Tuning a nanobody against a DUF4177 protein

The starting design is a nanobody that sets all three binding loops against its target, a DUF4177 domain-containing protein from Bacteria division WOR-3.

Target sequence: MNIQKWEYRLAWIDIHMSPVLAMARWGTRVPGEKKPRAGMGEVEGYINEFGEQGWELTGVVNGSDKDGVMTRAVLFFRRPKHEQDR

Starting nanobody: QVQLVESGGGSVQAGGSLRLSCAASGRTSLILIMAWFRQAPGKERENVAVINWGGGGTYYAESVKGRFTISRDNAKNTVYLQMNSLKPEDTAVYYCAALSILILSSRRIKLSPYWGQGTQVTVSS

Predicted complex (target, then binder):
Amino acid sequence: MNIQKWEYRLAWIDIHMSPVLAMARWGTRVPGEKKPRAGMGEVEGYINEFGEQGWELTGVVNGSDKDGVMTRAVLFFRRPKHEQDR
Amino acid sequence: QVQLVESGGGSVQAGGSLRLSCAASGRTSLILIMAWFRQAPGKERENVAVINWGGGGTYYAESVKGRFTISRDNAKNTVYLQMNSLKPEDTAVYYCAALSILILSSRRIKLSPYWGQGTQVTVSS
């Protein structure tokens, strides 16, 4: 009998805390990309790529940068790891 | 998934103070930021103040800096707007807003704003 193992992954949502006409400006940092993806649709798209790969959101931790200008939420994901595939 | 209820509005003379409250309920652990907006008759809705849901980060519009303070009571899931040195131009409907993660399914999310119904603030000369 195999012990069920889990994979974990993080994602970041950055929200600029300056004035906006409608809502805050959204961003996400993508590992391996030099520039953050920007815009609510881009952030949603990136996070939902995790869902397409089987990742389930399990936690959210909010923080801010040192000057309080940007909110940074860390999203925690997990999914089952299937050892018989390796 | 998040409900917001404002309170504390009313009428006050110029130079006076009011404290608005916004109570959040539902999936409050998915809230990313909370904010206050206001809309005067015939004007566009404008951001007044923003607070990080985890604490520590705030932002204020230039027109209210030094007069208004946004804060959070962690135990009550409530955000406050302390409004001091009120001016007639502060007269508006004040709205609480939250930016939150909305879970559509175990593997699909949306990023969504939520709005309260608003509370009237009237500042007379």

Numbering runs sequentially along each chain, without an antibody scheme. The CDR1 and CDR2 loops lie against the target's strands and a loop containing Met17, while CDR3 reaches from target Trp26 to the helical stretch between Met40 and Gly51. Every structure and binding outcome here comes from computation, not experiment. Each candidate mutates the current lead, initially the starting nanobody.

1. Problem: What does N52E+S106Y do? Binder Asn52 hydrogen-bonds to target Thr71 and the Gly63 backbone, while binder Ser106 grazes target Trp55, Glu56 and Leu57. Solution: The pair is predicted to weaken binding. Glu52 keeps the Thr71 bond but loses the Gly63 bond, Tyr106 meets Glu56, and binder Ile31 loses its backbone bond to target Asn62. The larger side chains may fit poorly here.

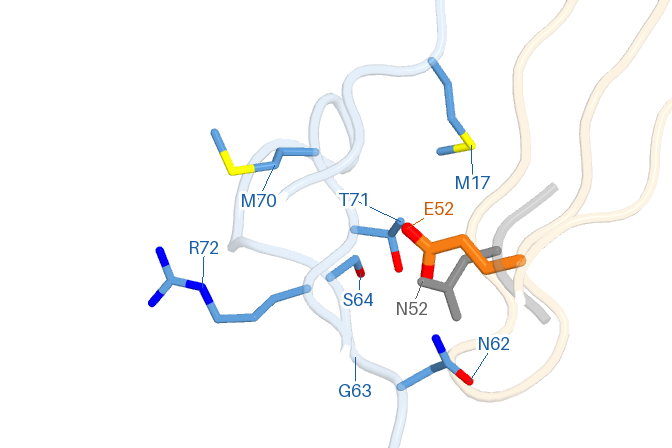
N52E near target Gly63, Ser64 and Thr71, with the old side chain gray, the new one orange and target residues blue. Here and below, any dashes link polar atoms that lie close in one sampled model; the description keeps to bonds found in a majority of the models.

2. Problem: How does I33L+R107Q+K110I fare? Binder Ile33 rests on target Ile15 and Thr71, Arg107 lies against target Gly51 and Gly54, and Lys110 skims target Glu44. Solution: Affinity is expected to fall. Ile110 settles against Glu44, but Leu33 loosens, Gln107 keeps only Gly51, and binder Asn52 loses its Thr71 bond. These losses may add up.

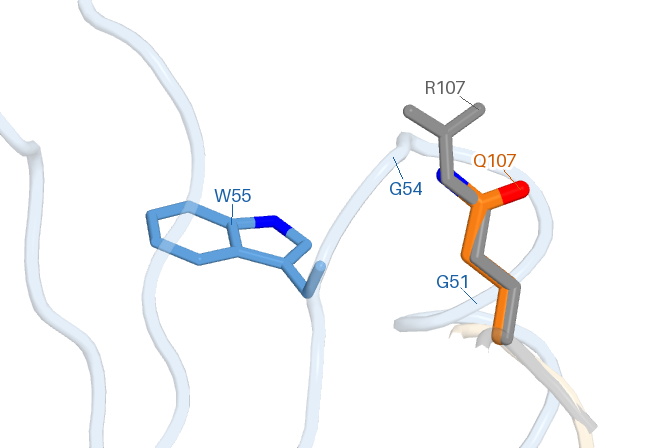
R107Q beside target Gly51, Gly54 and Trp55.

3. Problem: What about R108V+L111Q? Binder Arg108 forms a salt bridge with target Glu52. Leu111 nestles among target Trp26, Met40, Val43 and Glu44, its backbone bonding to Glu44. Solution: Binding is predicted to weaken sharply, and no reliable pose emerges. Removing the bridge or putting a polar amide in a greasy pocket could be responsible.

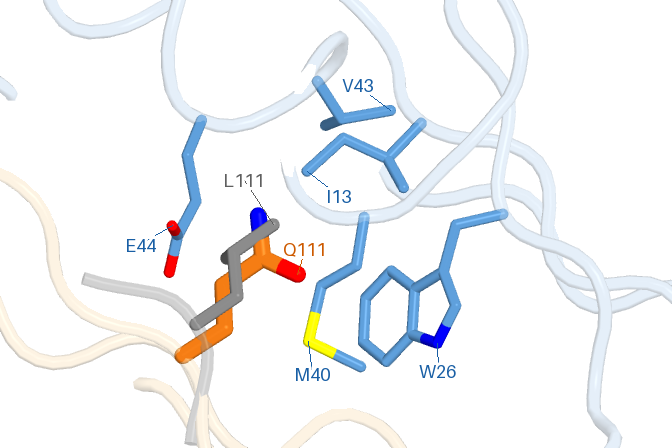
L111Q among target Trp26, Met40, Val43 and Glu44.

4. Problem: What follows from G56P+Y59I+R107K? Binder Gly56 brushes target Ser64, Tyr59 covers target Met17 and Ser18, and Arg107 touches target Gly51 and Gly54. Solution: This candidate is predicted to strengthen binding and becomes the current lead. Ile59 retains Met17, and Lys107 meets target Gly51 and Glu56. Binder Leu99 and Ile101 gain target Ile15 and Ile13 respectively, while Leu32 trades target Trp26 for Asn62. Pro56 adds no contact but may stiffen CDR2, though no single mutation can be credited.

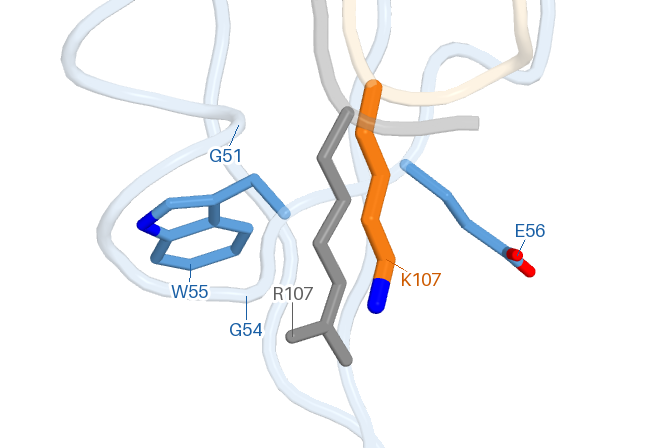
R107K beside target Gly51, Gly54 and Glu56.

5. Problem: What does T58K+L111Y do? Binder Thr58 has no lasting target contact, whereas Leu111 occupies the pocket by target Trp26 and Met40. Solution: A large drop in affinity is expected, with no dependable pose. Tyrosine may be too bulky for the pocket, although Lys58 could contribute.

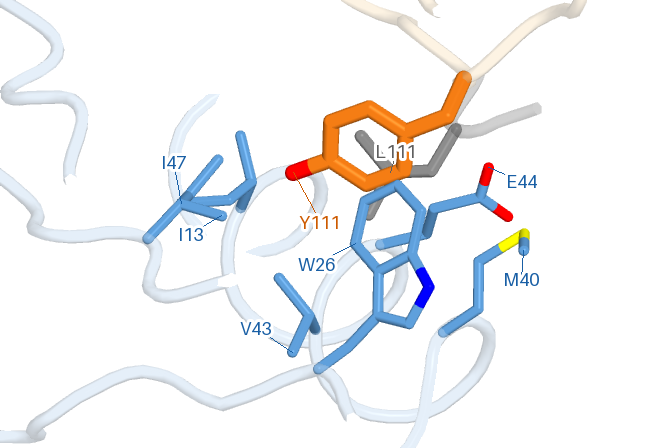
L111Y among target Trp26, Met40, Val43 and Ile47.

6. Problem: And I59T+L111Y? Binder Ile59 leans on target Met17, and Leu111 sits in the same pocket. Solution: This pair is also predicted to weaken binding greatly, leaving the pose uncertain. Suspicion grows around the shared tyrosine.

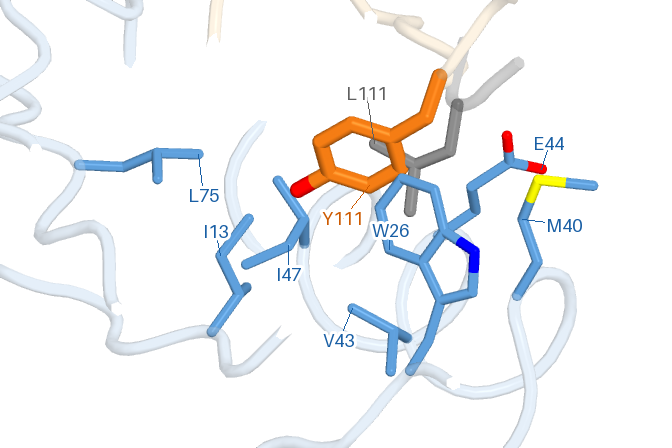
L111Y with target Ile13, Trp26, Met40 and Leu75.

7. Problem: How does V50I+L99I compare? Binder Val50 touches target Met17, and Leu99 contacts target Ile15, Leu21 and Trp26. Solution: It is expected to reduce affinity. Ile50 adds target Met23, but Ile99 keeps only Trp26, and CDR1 loses packing on target Val60, Asn62 and Thr71 while regaining Trp26. Isoleucine branches closer to the backbone than leucine, which may limit its reach at position 99.

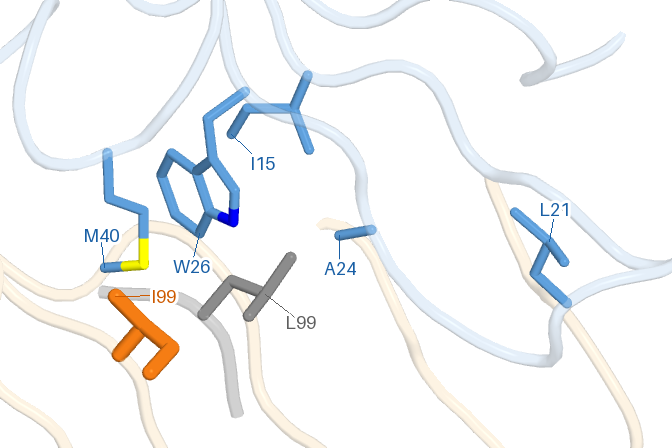
L99I near target Ile15, Leu21 and Trp26.

8. Problem: What happens with I31R+G54E? Binder Ile31 bonds through its backbone to target Asn62, and Gly54 skims target Asn62 and Gly63. Solution: Predicted binding is essentially unchanged, so the current lead stays. Arg31 loses the bond while Glu54 packs against Asn62, possibly an even trade.

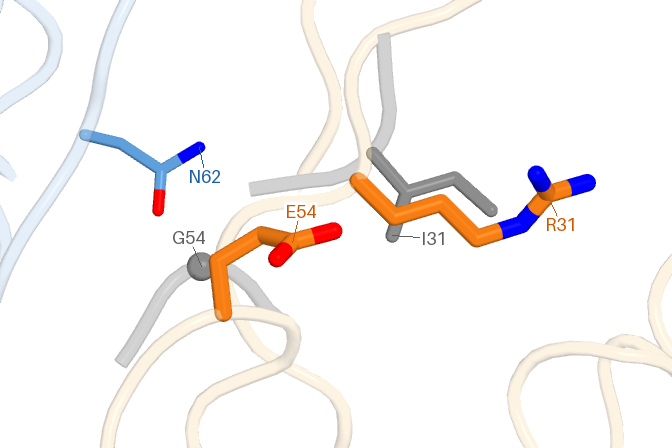
G54E and I31R around target Asn62.

9. Problem: What does S106F+K107T+I109L bring? Binder Ser106 touches target Glu56 and pairs backbones with target Leu57. Lys107 contacts target Gly51 and Glu56, and Ile109 rests on target Ile47, its backbone bonding to target Asn48. Solution: Weaker binding is predicted. Leu109 adds target Leu57 and Phe77, but Phe106 loses the backbone pairing and Thr107 leaves Glu56. The extra packing apparently cannot offset the losses along this strand.

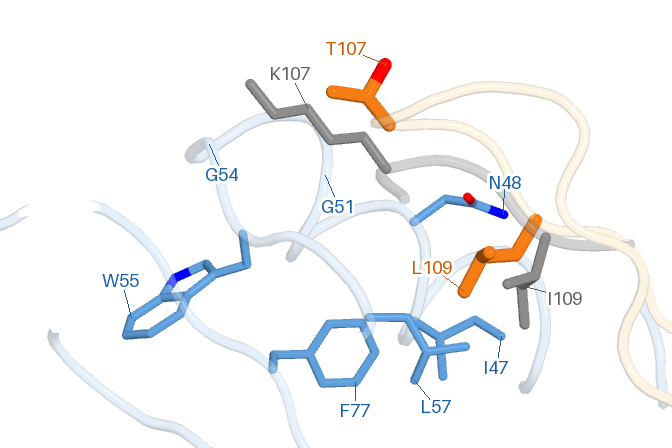
I109L and K107T near target Ile47, Gly51, Leu57 and Phe77.

10. Problem: How about I33V+N52S+L111Y? Binder Ile33 contacts target Ile15, Met17 and Thr71, Asn52 bonds to that threonine, and Leu111 fills its pocket. Solution: Affinity is expected to drop steeply, and the nanobody cannot be placed reliably. Tyr111 has now accompanied this result with different partners, making it the likeliest cause.

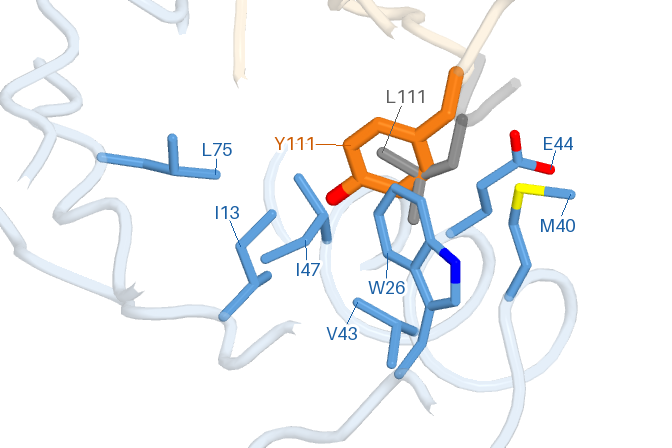
L111Y amid target Trp26, Val43, Glu44 and Ile47.

11. Problem: What does I31S+I33S do? Binder Ile31 makes its backbone bond to target Asn62, and Ile33 lies against target Ile15, Met17 and Thr71. Solution: Expected affinity holds about level, and the current lead is kept. Both serines make only glancing contact, suggesting that neither isoleucine is essential.

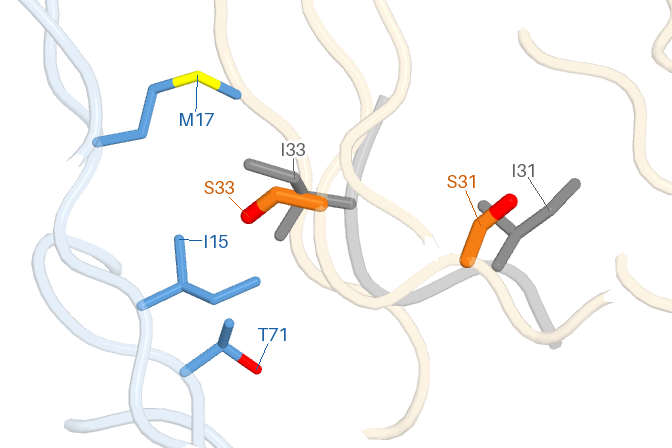
I33S and I31S with target Ile15, Met17 and Thr71.

12. Problem: What comes of S100A+K107R? Binder Ser100 grazes target Trp26, and Lys107 touches target Gly51 and Glu56. Solution: The pair is expected to enhance affinity and becomes the current lead. Ala100 still only grazes Trp26, while the restored Arg107 covers target Gly51 and Gly54 and now forms a salt bridge with Glu56. That charge pairing plausibly helps, though the alanine's share is unknown.

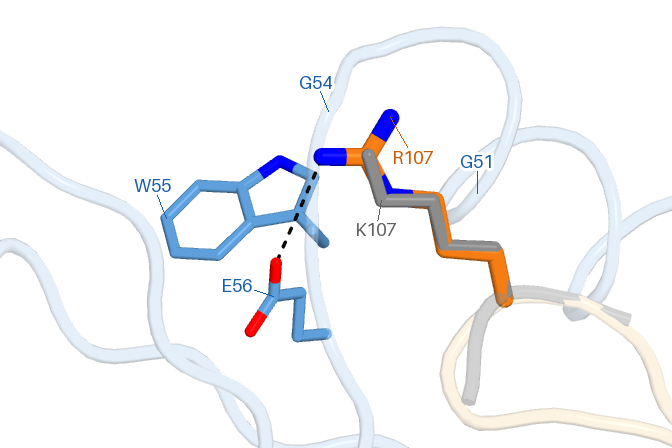
K107R beside target Gly51, Gly54 and Glu56.

13. Problem: How does L99F+P113D fare? Binder Leu99 contacts target Ile15, Leu21 and Trp26, and Pro113 rests on target Met40. Solution: It is predicted to strengthen binding and takes over as the current lead. Phe99 spans target Ile15, Met17, Ala24 and Trp26, while Asp113 hardly reaches Met40. Framework residues Phe37 and Ala61 gain target Met17 and Pro19 respectively, as binder Asn52 and Ile59 leave Met17. The aromatic ring may fill this hydrophobic patch better, but neither mutation is tested alone.

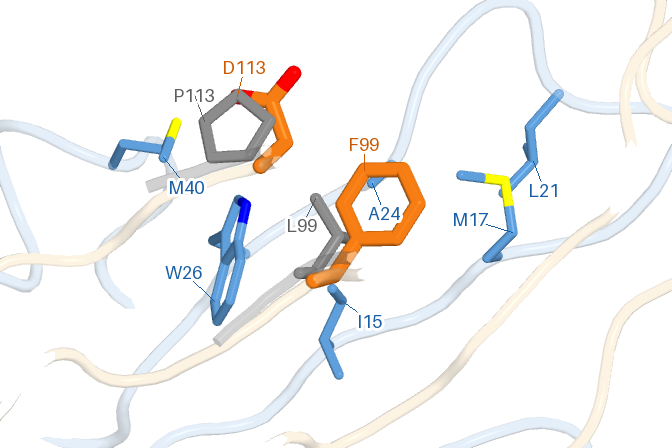
L99F and P113D with target Ile15, Met17, Trp26 and Met40.

14. Problem: What about N52S+I109H? Binder Asn52 touches target Ser64 and bonds to target Thr71 and the Gly68 backbone. Ile109 contacts target Glu44 and Ile47, with a backbone bond to Asn48. Solution: Much weaker binding is predicted. Ser52 holds only Thr71, and His109 keeps the Asn48 bond but shifts its packing to target Leu57. Serine may be too short to bridge, and histidine too polar for the Ile47 surface.

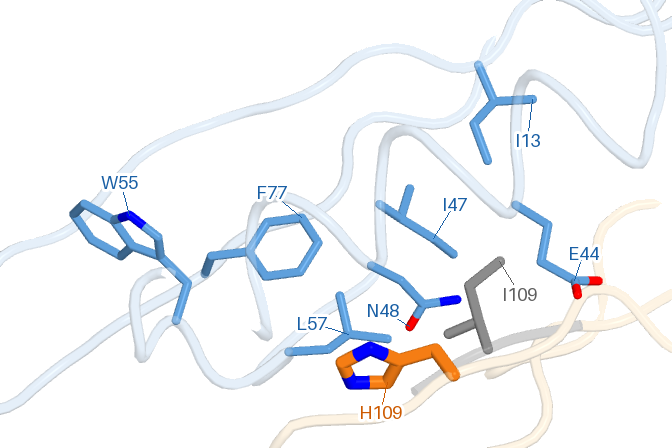
I109H near target Glu44, Ile47, Asn48 and Leu57.

15. Problem: What does L30D+L32I+I101D do? Binder Leu30 touches target Val60, Leu32 sits among target Ile15, Trp26, Asn62 and Ala73, and Ile101 meets target Ile13. Solution: It is expected to reduce affinity severely, and no trustworthy pose results. Burying charged aspartates against hydrophobic strand residues is probably costly, and Ile32 may add to the damage.

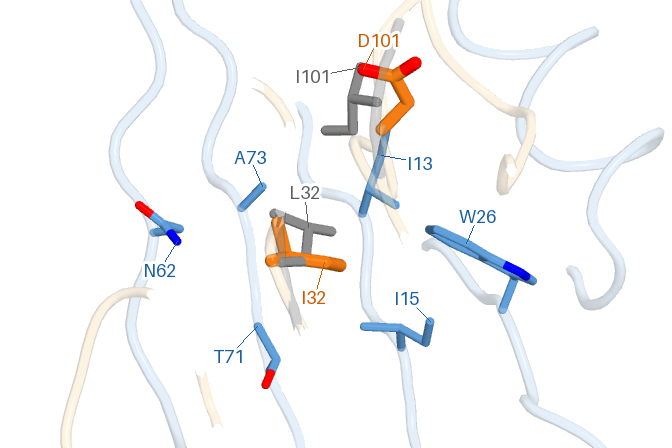
L32I and I101D laid onto the earlier design's pose, near target Ile13, Ile15 and Trp26.

16. Problem: What happens with L32S+D113S? Binder Leu32 contacts target Ile15, Trp26, Asn62 and Ala73, while Asp113 skims target Met40. Solution: Binding is predicted to weaken greatly. Ser32 makes only faint contacts, and binder Phe99 loses Ile15. Since Ser113 remains peripheral, the missing leucine is the likelier cause.

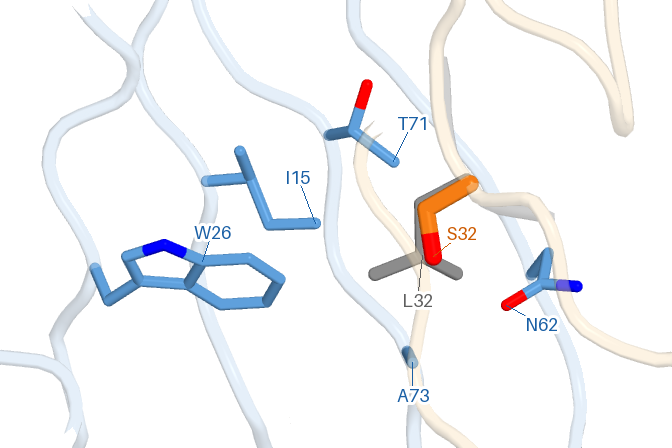
L32S among target Ile15, Trp26, Asn62 and Ala73.

17. Problem: How does I109F+L111N compare? Binder Ile109 lies on target Glu44 and Ile47, and Leu111 contacts target Ile13, Trp26, Met40, Val43 and Glu44. Solution: Reduced affinity is expected. Phe109 reaches target Leu57 and Phe77. Asn111 bonds to the Met40 backbone but loses Ile13 and Val43, and binder Phe99 leaves Trp26. The new contacts may only partly repay a less well filled pocket.

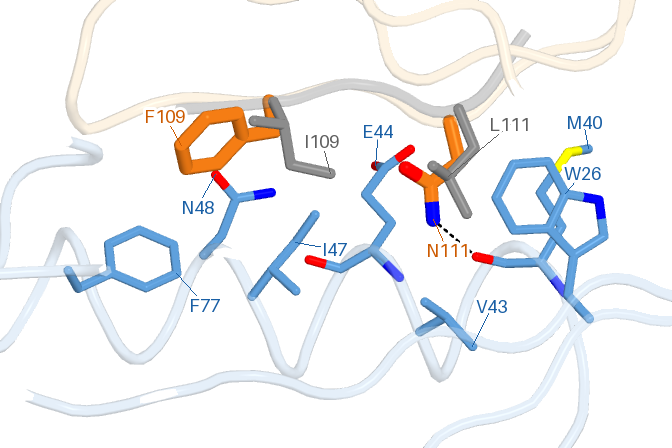
L111N and I109F with target Trp26, Met40, Ile47 and Phe77.

The best design is candidate 13, which carries G56P+Y59I+L99F+S100A+P113D relative to the start. It is predicted to bind far more strongly than the starting nanobody, through a confidently modelled interface.

Final nanobody: QVQLVESGGGSVQAGGSLRLSCAASGRTSLILIMAWFRQAPGKERENVAVINWGGPGTIYAESVKGRFTISRDNAKNTVYLQMNSLKPEDTAVYYCAAFAILILSSRRIKLSDYWGQGTQVTVSS

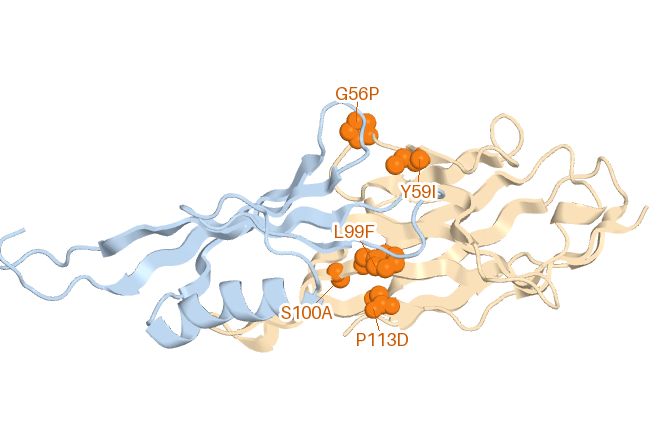
The final complex, with the target pale blue, the binder pale orange and side chains that differ from the start as orange spheres.

So what does this target want? Because mutations come in groups, the advice is inferred, but the predictions favor well-fitted hydrophobic anchors on the binder: Leu111 in the pocket by target Trp26 and Val43, Leu32 and Phe99 around target Ile15 and Trp26, and Ile109 on target Ile47. Nonpolar Leu30 and Ile101 appear to support them.

The favored polar contacts are binder Asn52 bridging target Thr71 and nearby backbone, a small Ser106 pairing with the target's Leu57 backbone, and Arg107 facing target Glu56. Binder positions 31 and 33 can accept serine with little predicted change. The predictions argue against tyrosine or polar amides at 111, aspartates against the hydrophobic strands, a small polar residue at 32, and aromatic rings at 106.